The binder covers a strongly basic surface of uS9, a protein of the small ribosomal subunit in bacteria. On one side, beta strands expose valine and threonine among charged side chains. Beside them, a helix and nearby loops present a small hydrophobic patch bordered by arginines and lysines.

The target sequence is: MSEIKTEKKYIETVGRRKTSVARVRLTPSTKSSFKINDKTIEDYFKIAEQRAIVLAAISEMKLEQKFEVTVVVKGGGVNSQAEAIRHAIARALITFDLTLRKDLKKAGYLKRDPRAKERRKFGLKKARKAPQWSKR

The starting design, a minibinder of 69 residues, is: HMSEFQITHQRFLAAAQPLLELRDHLEENGQEEAAEMVTLAANDLYDVQEDALDPLEEIDDAEKAAANQ

In silico complex, binder last:
Amino acid sequence: MSEIKTEKKYIETVGRRKTSVARVRLTPSTKSSFKINDKTIEDYFKIAEQRAIVLAAISEMKLEQKFEVTVVVKGGGVNSQAEAIRHAIARALITFDLTLRKDLKKAGYLKRDPRAKERRKFGLKKARKAPQWSKR
Amino acid sequence: HMSEFQITHQRFLAAAQPLLELRDHLEENGQEEAAEMVTLAANDLYDVQEDALDPLEEIDDAEKAAANQ
């Protein structure tokens, strides 16, 4: 589990859509791979449109650099999970190469959930339990 | 020379990384609720980063255009 902890360099980011939260680890590599909650992308997202959402940021940037991508995603529905993952990957790509930010913004992959934007103006409007800090 | 855009980006990355490492540690300990709360905090930090970087990117673009022309 931790045999390569000192040599492994991955970029980790978070993304959100509605109540879906995704954590992505992006590792530059000679091979492309994709795992979501320990499953392949095809095993996790059964619909091709959902898989296209997940892969959009990497494919549209047309990078020669390949990445091994692992994802932990929780909450929300399958479509919002796919969008949360896309959001997290876009953030990871910017961490990898800041010059990609303009293209990712133009594609719309850095846009926050409108509800999260409103939540920040008015504080936390909705939580899974009591306000985000659950005591029970 | 790094622009304010690049510097601010690096500062946000440096602030976010320990949160994500803490989330990983909490998950390894089986503390799933705490890990989720830290993940949401990291997401909020990235949201703030986007707001902070937008105007700085515009300035950086203008400076690069002037320097290249």
């Amino acid at each position: 589990m931790s045999e390569i902890k000192t040599e492994k360099k991955y970029i980790e980011t978070v993304g959100r859509r509605k109540t879906s939260v995704a954590r992505v680890r992006l590792t530059p590599s000679t091979k492309s791979s994709f795992k979501i909650n320990d499953k392949t992308i095809e095993d996790y997202f059964k619909i091709a449109e959902q898989r296209a959402i997940v892969l959009a940021a990497i494919s549209e940037m047309k990078l020669e650099q390949k990445f091994e991508v692992t994802v932990v995603v929780k909450g929300g529905g399958v479509n919002s999970q796919a969008e949360a993952i896309r959001h997290a990957i876009a953030r990871a790509l910017i961490t990898f190469d800041l010059t990609l930010r303009k293209d990712l913004k133009k594609a719309g992959y850095l846009k926050r959930d409108p509800r999260a934007k409103e939540r920040r103006k008015f504080g936390l409007k909705k939580a899974r339990k009591a306000p985000q800090w659950s005591k029970r | 020379h790094m622009s304010e855009f690049q510097i601010t980006h690096q500062r946000f990355l440096a602030a976010a990384q320990p949160l994500l490492e803490l989330r990983d540690h909490l998950e390894e300990n089986g503390q799933e609720e705490a890990a989720e709360m830290v993940t949401l905090a990291a997401n909020d930090l990235y949201d703030v980063q986007e707001d902070a970087l937008d105007p700085l990117e515009e300035i950086d673009d203008a400076e690069k255009a002037a320097a290249n022309q």

All structures and binding outcomes described here come from computation, and none has been measured. The binder meets the target with two helices, and each variant is built on and compared with the current lead, which at first is the starting design.

The first variant combines Q to A at position 6, in the binder's first helix, with E to Q at position 57, in the second. Q6 only grazes target L98, while E57 rests against target R101 and K102 and forms salt bridges with R101 and K105. Predicted binding is about the same, and neither mutation is kept. A6 still grazes L98. Q57 stays against R101 and K102, with a hydrogen bond to R101 in place of the salt bridges. The charge may be dispensable here because binder D54 pairs with the same two basic residues.

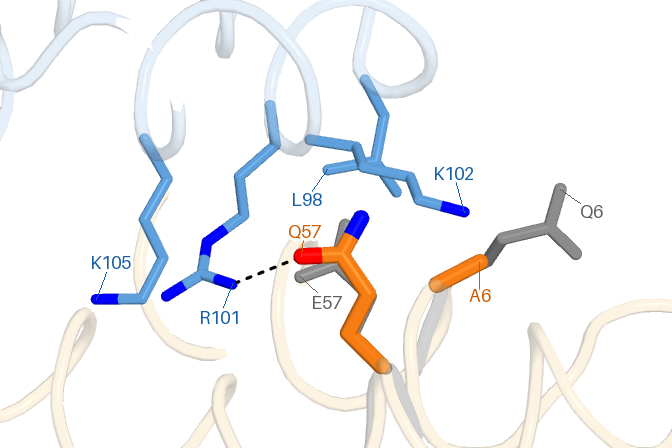
E to Q at position 57 and Q to A at position 6, with old side chains in gray, new ones in orange, and target L98, R101, K102 and K105 in blue. The close-ups each come from a single predicted structure, whose polar contacts are dashed; the description keeps to bonds found in a majority of the models.

Next come two mutations in the second helix, E to R at position 33 and Y to I at position 46. E33 has no stable contact with the target, whereas Y46 lies against target T13 and R91. This variant is predicted to bind far more weakly and is set aside. It cannot be placed reliably on the target, so there are no new contacts to read. Suspicion falls on position 46 because it is in the interface, but this pair alone cannot separate the two effects.

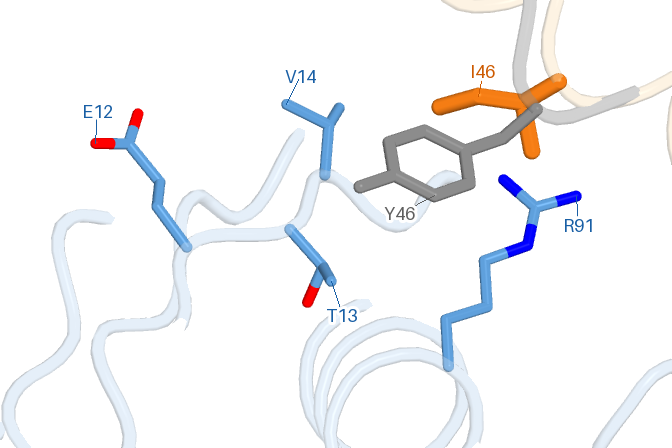
Y to I at position 46, with target E12, T13, V14 and R91.

N to S at position 43 shortens a second-helix residue that touches target V14 and R16 and hydrogen-bonds to R91. The prediction hardly moves, so the current lead keeps its asparagine. Serine still touches V14 and R16 but makes no bond to R91. Elsewhere, binder D44 gains a salt bridge with target R16, and binder D61 stops packing against K102. These gains and losses may roughly cancel.

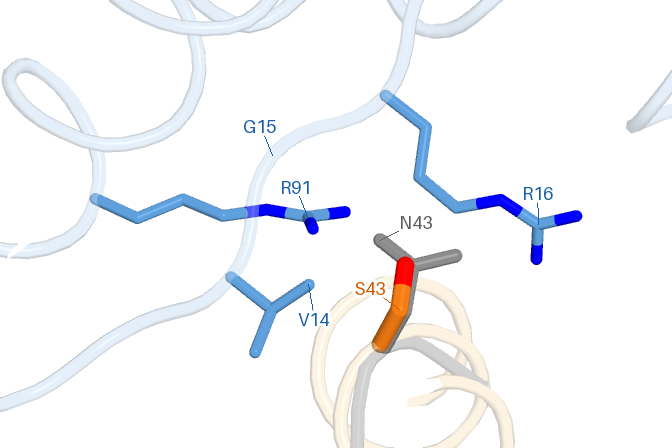
N to S at position 43, with target V14, G15, R16 and R91.

Y to I at position 46 is now made alone, replacing the ring that lies against target T13 and R91. Predicted binding is far weaker, again with no dependable placement, and the mutation is dropped. This change is therefore enough to cause a loss like the earlier one without any mutation at position 33. Isoleucine is hydrophobic, but it is short and branches near the backbone, so it probably cannot supply the broad, flat face that a ring offers to an arginine.

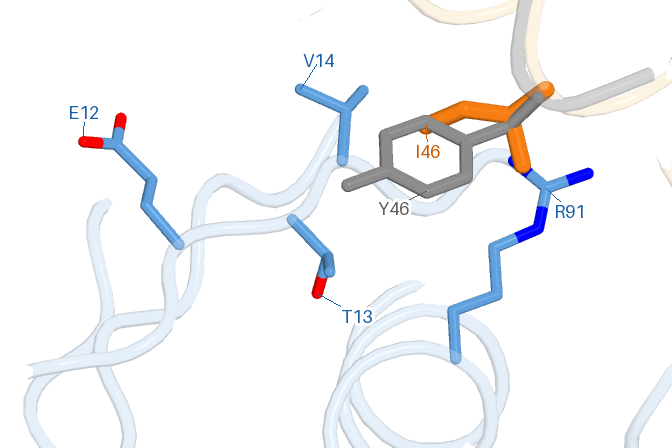
Y to I at position 46, beside target E12, T13, V14 and R91.

D to N at position 47 swaps an acid for its amide in the second helix. The aspartate forms a salt bridge with target R91 and leans on R112. The variant is predicted to bind more tightly and becomes the current lead. N47 hydrogen-bonds to R91, stays against R112 and adds a backbone hydrogen bond with it, while binder E50 gains a salt bridge with R112. An amide can both donate and accept hydrogen bonds, which may suit this spot. Removing a charge close to binder E50 and D51 could also ease repulsion within that acidic cluster.

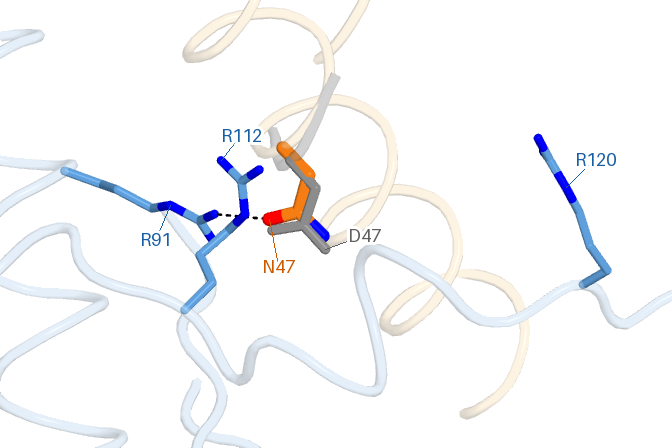
D to N at position 47, with target R91, R112 and R120.

With N47 in place, Y to F at position 46 removes the hydroxyl from the ring that meets target T13 and R91. This is predicted to improve binding, and F46 is carried forward. Phenylalanine retains both contacts. In the first helix, binder R23 gains a salt bridge with target E12 and now lies near target R25 instead of K74. Taken with the isoleucine result, this suggests that the ring is the useful part of tyrosine. The hydroxyl may cost more to take out of water than it earns at the interface.

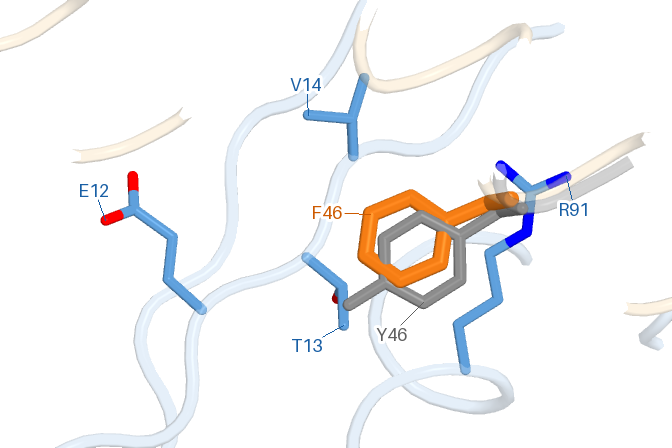
Y to F at position 46, with target E12, T13, V14 and R91.

The following variant pairs N to D at position 47 with E to Q at position 57. In the current lead, N47 hydrogen-bonds with target R91 and R112, and E57 bridges to R101 and K105 while touching K102. Together the mutations are predicted to impair binding greatly, and both are discarded. D47 recovers its salt bridge with R91 but loses the backbone bond with R112, and Q57 holds only R101. Binder E50 gives up salt bridges with R91 and R112 for one with R101. Undoing the earlier gain at position 47 probably explains part of the loss, though the charge at 57 may also matter more in this setting.

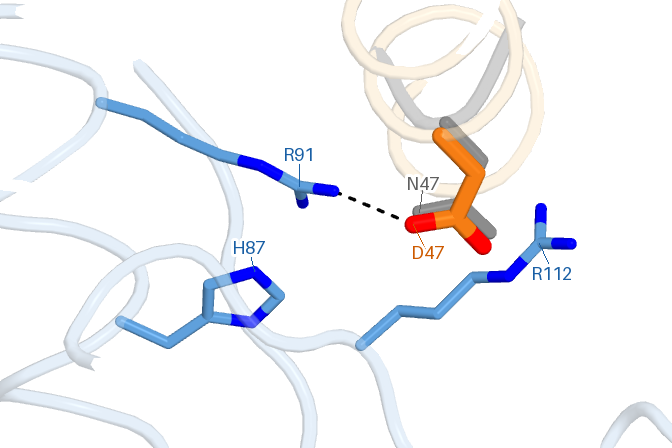
N to D at position 47, with target H87, R91 and R112.

N to S at position 43 returns, now alongside F46 and N47. Here the asparagine touches target V14 and hydrogen-bonds to R91. The variant is predicted to bind worse, so N43 stays. Serine contacts V14 and R16, the bond to R91 disappears, and binder E50 also loses its salt bridge with R91. The same mutation made little difference in the starting design, so its cost seems to depend on how the neighbours respond. This time no new salt bridge appears to offset the loss.

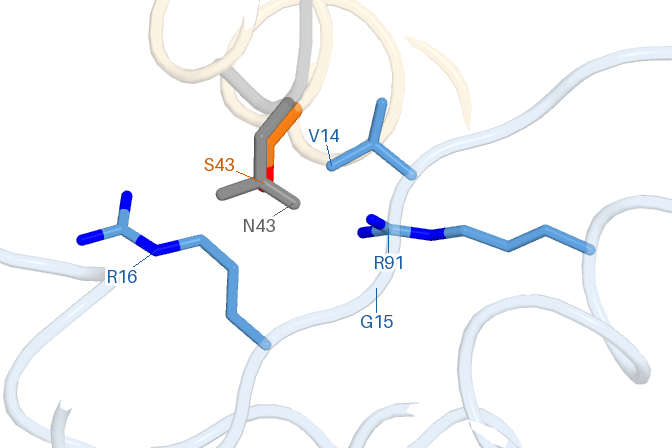
N to S at position 43, beside target V14, G15, R16 and R91.

Two leucines of the first helix change together, L to N at position 13 and L to F at position 20. L13 sits against target T95, and L20 against target E12. Predicted binding is stronger, and both mutations join the current lead. N13 only brushes T95, but F20 spreads along the target strand over E12, T13 and V14. Binder H9 gains a hydrogen bond to the backbone of target I94, binder L40 and D44 settle against V21 and R120 respectively, and binder D24 is no longer close to the like charge of E12. Wider coverage of the strand by the ring is a plausible cause, although neither mutation is tested alone.

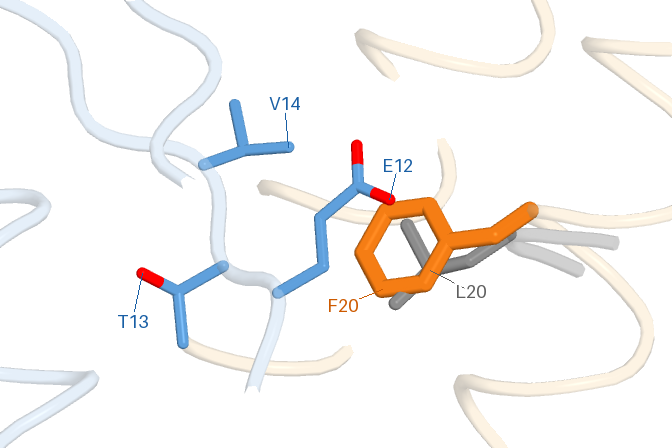
L to F at position 20, with target E12, T13 and V14.

D to E at position 54 lengthens a second-helix acid that forms salt bridges with target R101 and K105. Predicted binding is essentially unchanged, and D54 remains. Glutamate makes the same bridges, while binder D44 loses its hold on target R120. Arginine and lysine are long and flexible, so they can probably adjust to an acid of either length.

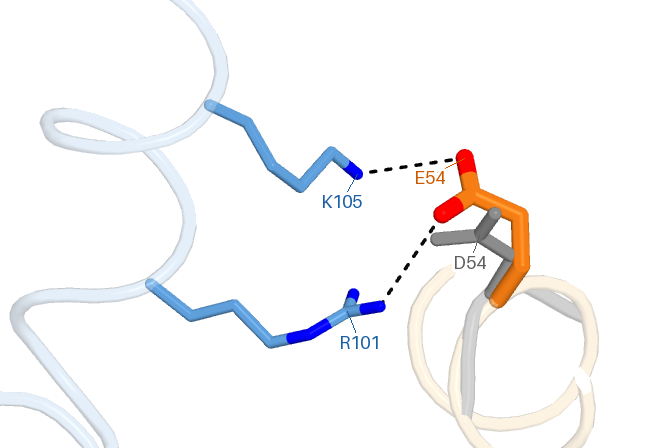
D to E at position 54, with target R101 and K105.

N to G at position 43 removes the side chain that touches target V14 and hydrogen-bonds to R91. The variant is predicted to bind about as well as the current lead and is not adopted. Glycine scarcely reaches either residue, and binder D44 no longer packs against R120. The asparagine's hydrogen bond thus appears dispensable in this design. Unlike the preceding serine variant, this one does not cost E50 its bridge to R91, which may matter, but the contacts do not fully explain the difference.

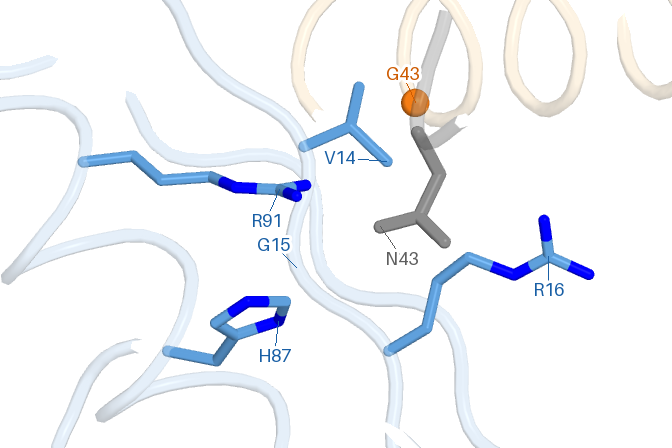
N to G at position 43, with target V14, G15, R16, H87 and R91.

Another variant makes D to W at position 44 and N to W at position 47, both in the second helix. D44 lies against target R120 and forms a salt bridge with it, and N47 hydrogen-bonds with R91 and R112. The pair is predicted to bind more weakly and is left behind. W44 finds no lasting partner, while W47 rests on R112 with neither hydrogen bond. Losing those bonds is a reasonable explanation, but the salt bridge at position 44 vanishes too, so this variant alone cannot assign the cost.

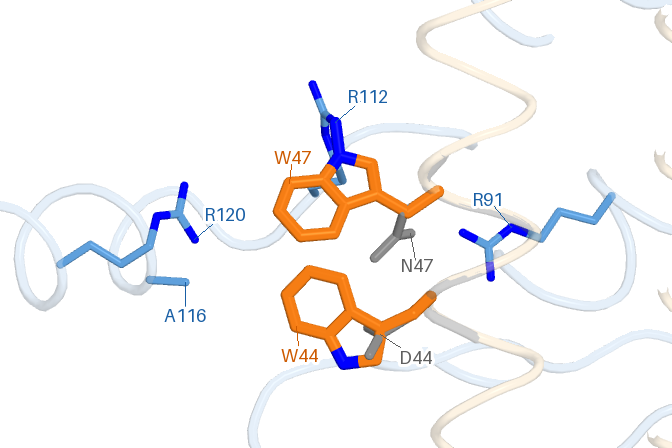
N to W at position 47 and D to W at position 44, with target R91, R112, A116 and R120.

Toward the end of the second helix, D to E at position 61 extends an acid that pairs with target K102. There is no appreciable change in predicted binding, and the current lead stands. E61 has no consistent target contact, and binder D44 also parts from R120. Both salt bridges probably contribute little, as is common for ion pairs exposed to water.

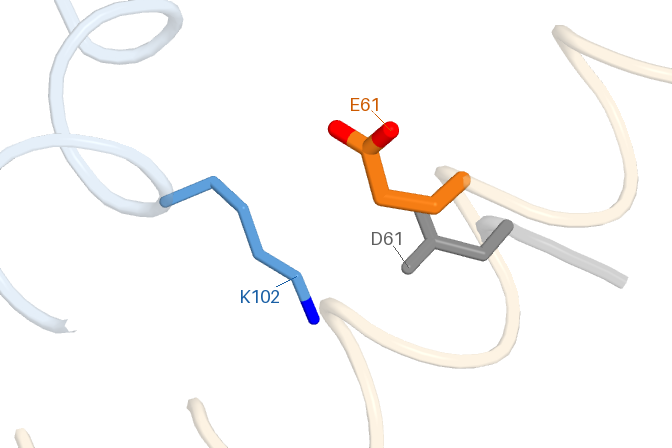
D to E at position 61, with target K102.

D to W at position 44 is then made by itself, replacing the acid paired with target R120. Predicted binding stays about level, and the mutation is not retained. The tryptophan again makes no stable contact, while binder N47 gains a hydrogen bond to target R112. Since this change is tolerated alone, the loss in the double tryptophan variant most likely comes from position 47, or from the two large rings in combination.

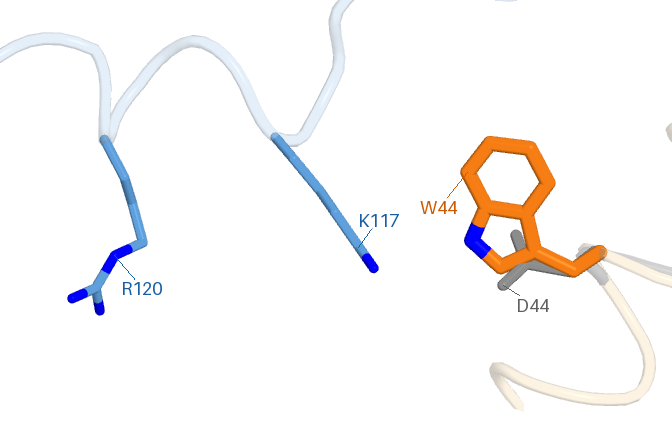
D to W at position 44, with target K117 and R120.

A to W at position 42 enlarges a second-helix residue that only just reaches target V14. The variant is predicted to bind far worse, so alanine stays. W42 does make contacts, lying across target E12, T13 and V14, but this is the stretch that binder F20 covers in the current lead. F20 loses T13 and V14, and binder L40 loses V21. The tryptophan seems to compete for occupied space, which shows how one residue can gain contacts at the expense of the interface around it.

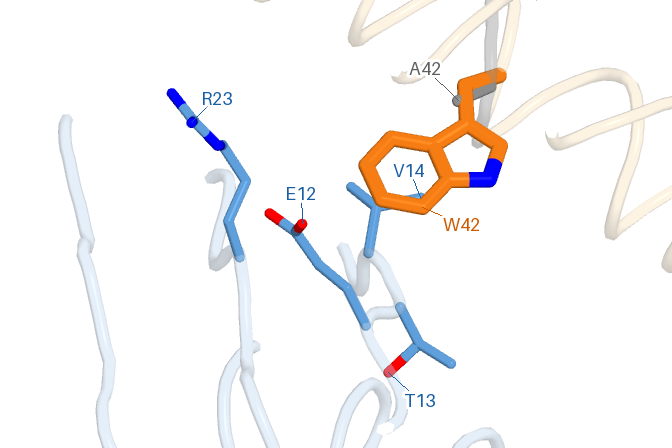
A to W at position 42, with target E12, T13, V14 and R23.

D to N at position 61 neutralizes the acid that forms a salt bridge with target K102. Binding is predicted to be much the same, and D61 is kept. N61 makes only glancing contact with K102. Binder E57 trades its packing against that lysine for a hydrogen bond to its backbone, and binder D44 loses contact with R120. Like the glutamate variant, this suggests that little depends on a salt bridge from position 61.

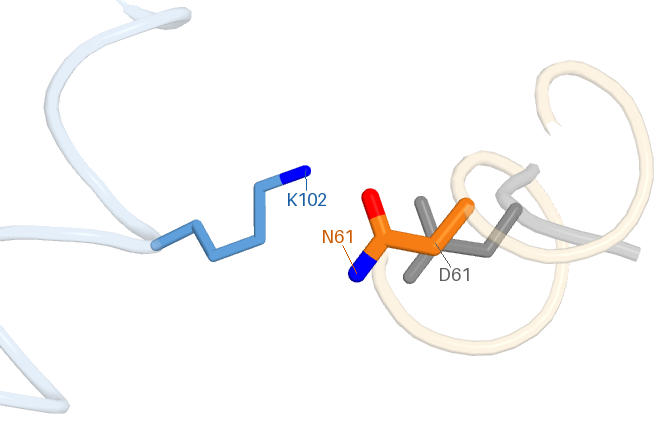
D to N at position 61, with target K102.

The best design overall carries L to N at position 13, L to F at position 20, Y to F at position 46 and D to N at position 47. It is predicted to bind far more tightly than the starting design, and its interface is modelled with confidence.

Its sequence is: HMSEFQITHQRFNAAAQPLFELRDHLEENGQEEAAEMVTLAANDLFNVQEDALDPLEEIDDAEKAAANQ

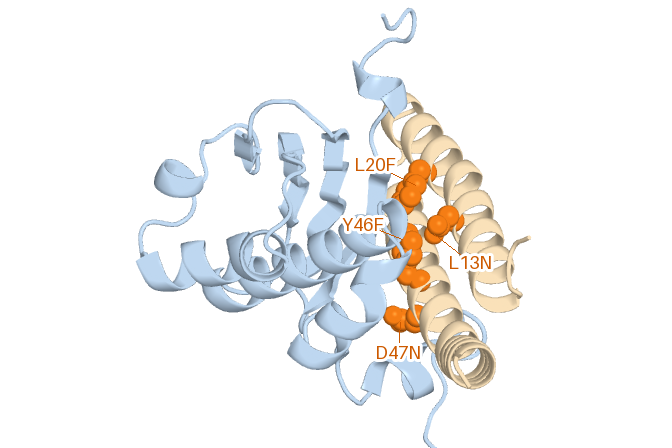
The whole final complex, with the target in pale blue, the binder in pale orange and the side chains that differ from the start as orange spheres.

For this target, the predictions favor aromatic packing against the strand from E12 to V14, with well-placed polar groups alongside. Binder position 46 calls for a flat ring against target T13 and R91, with phenylalanine preferred to tyrosine. Phenylalanine at position 20 covers the same strand and is favored in combination with asparagine at 13. At position 47, the preference is for a small neutral amide that hydrogen-bonds with target R91 and R112, even though the surface is basic.

Around these positions, binder F5 and H9 cover the hydrophobic patch at target L98, and acids at 50 and 51 meet target R91, R112 and K117, although none of these four is varied. Position 54 accepts either acid, and positions 44 and 61 tolerate the loss of their salt bridges. Changes at 43 and 57 need more care, since they are tolerated in some variants and accompany weaker predicted binding in others. The predictions argue against replacing the ring at 46 with a branched aliphatic residue such as isoleucine, against an acid or probably a bulky ring at 47, and against a large side chain at 42, where alanine leaves room for F20.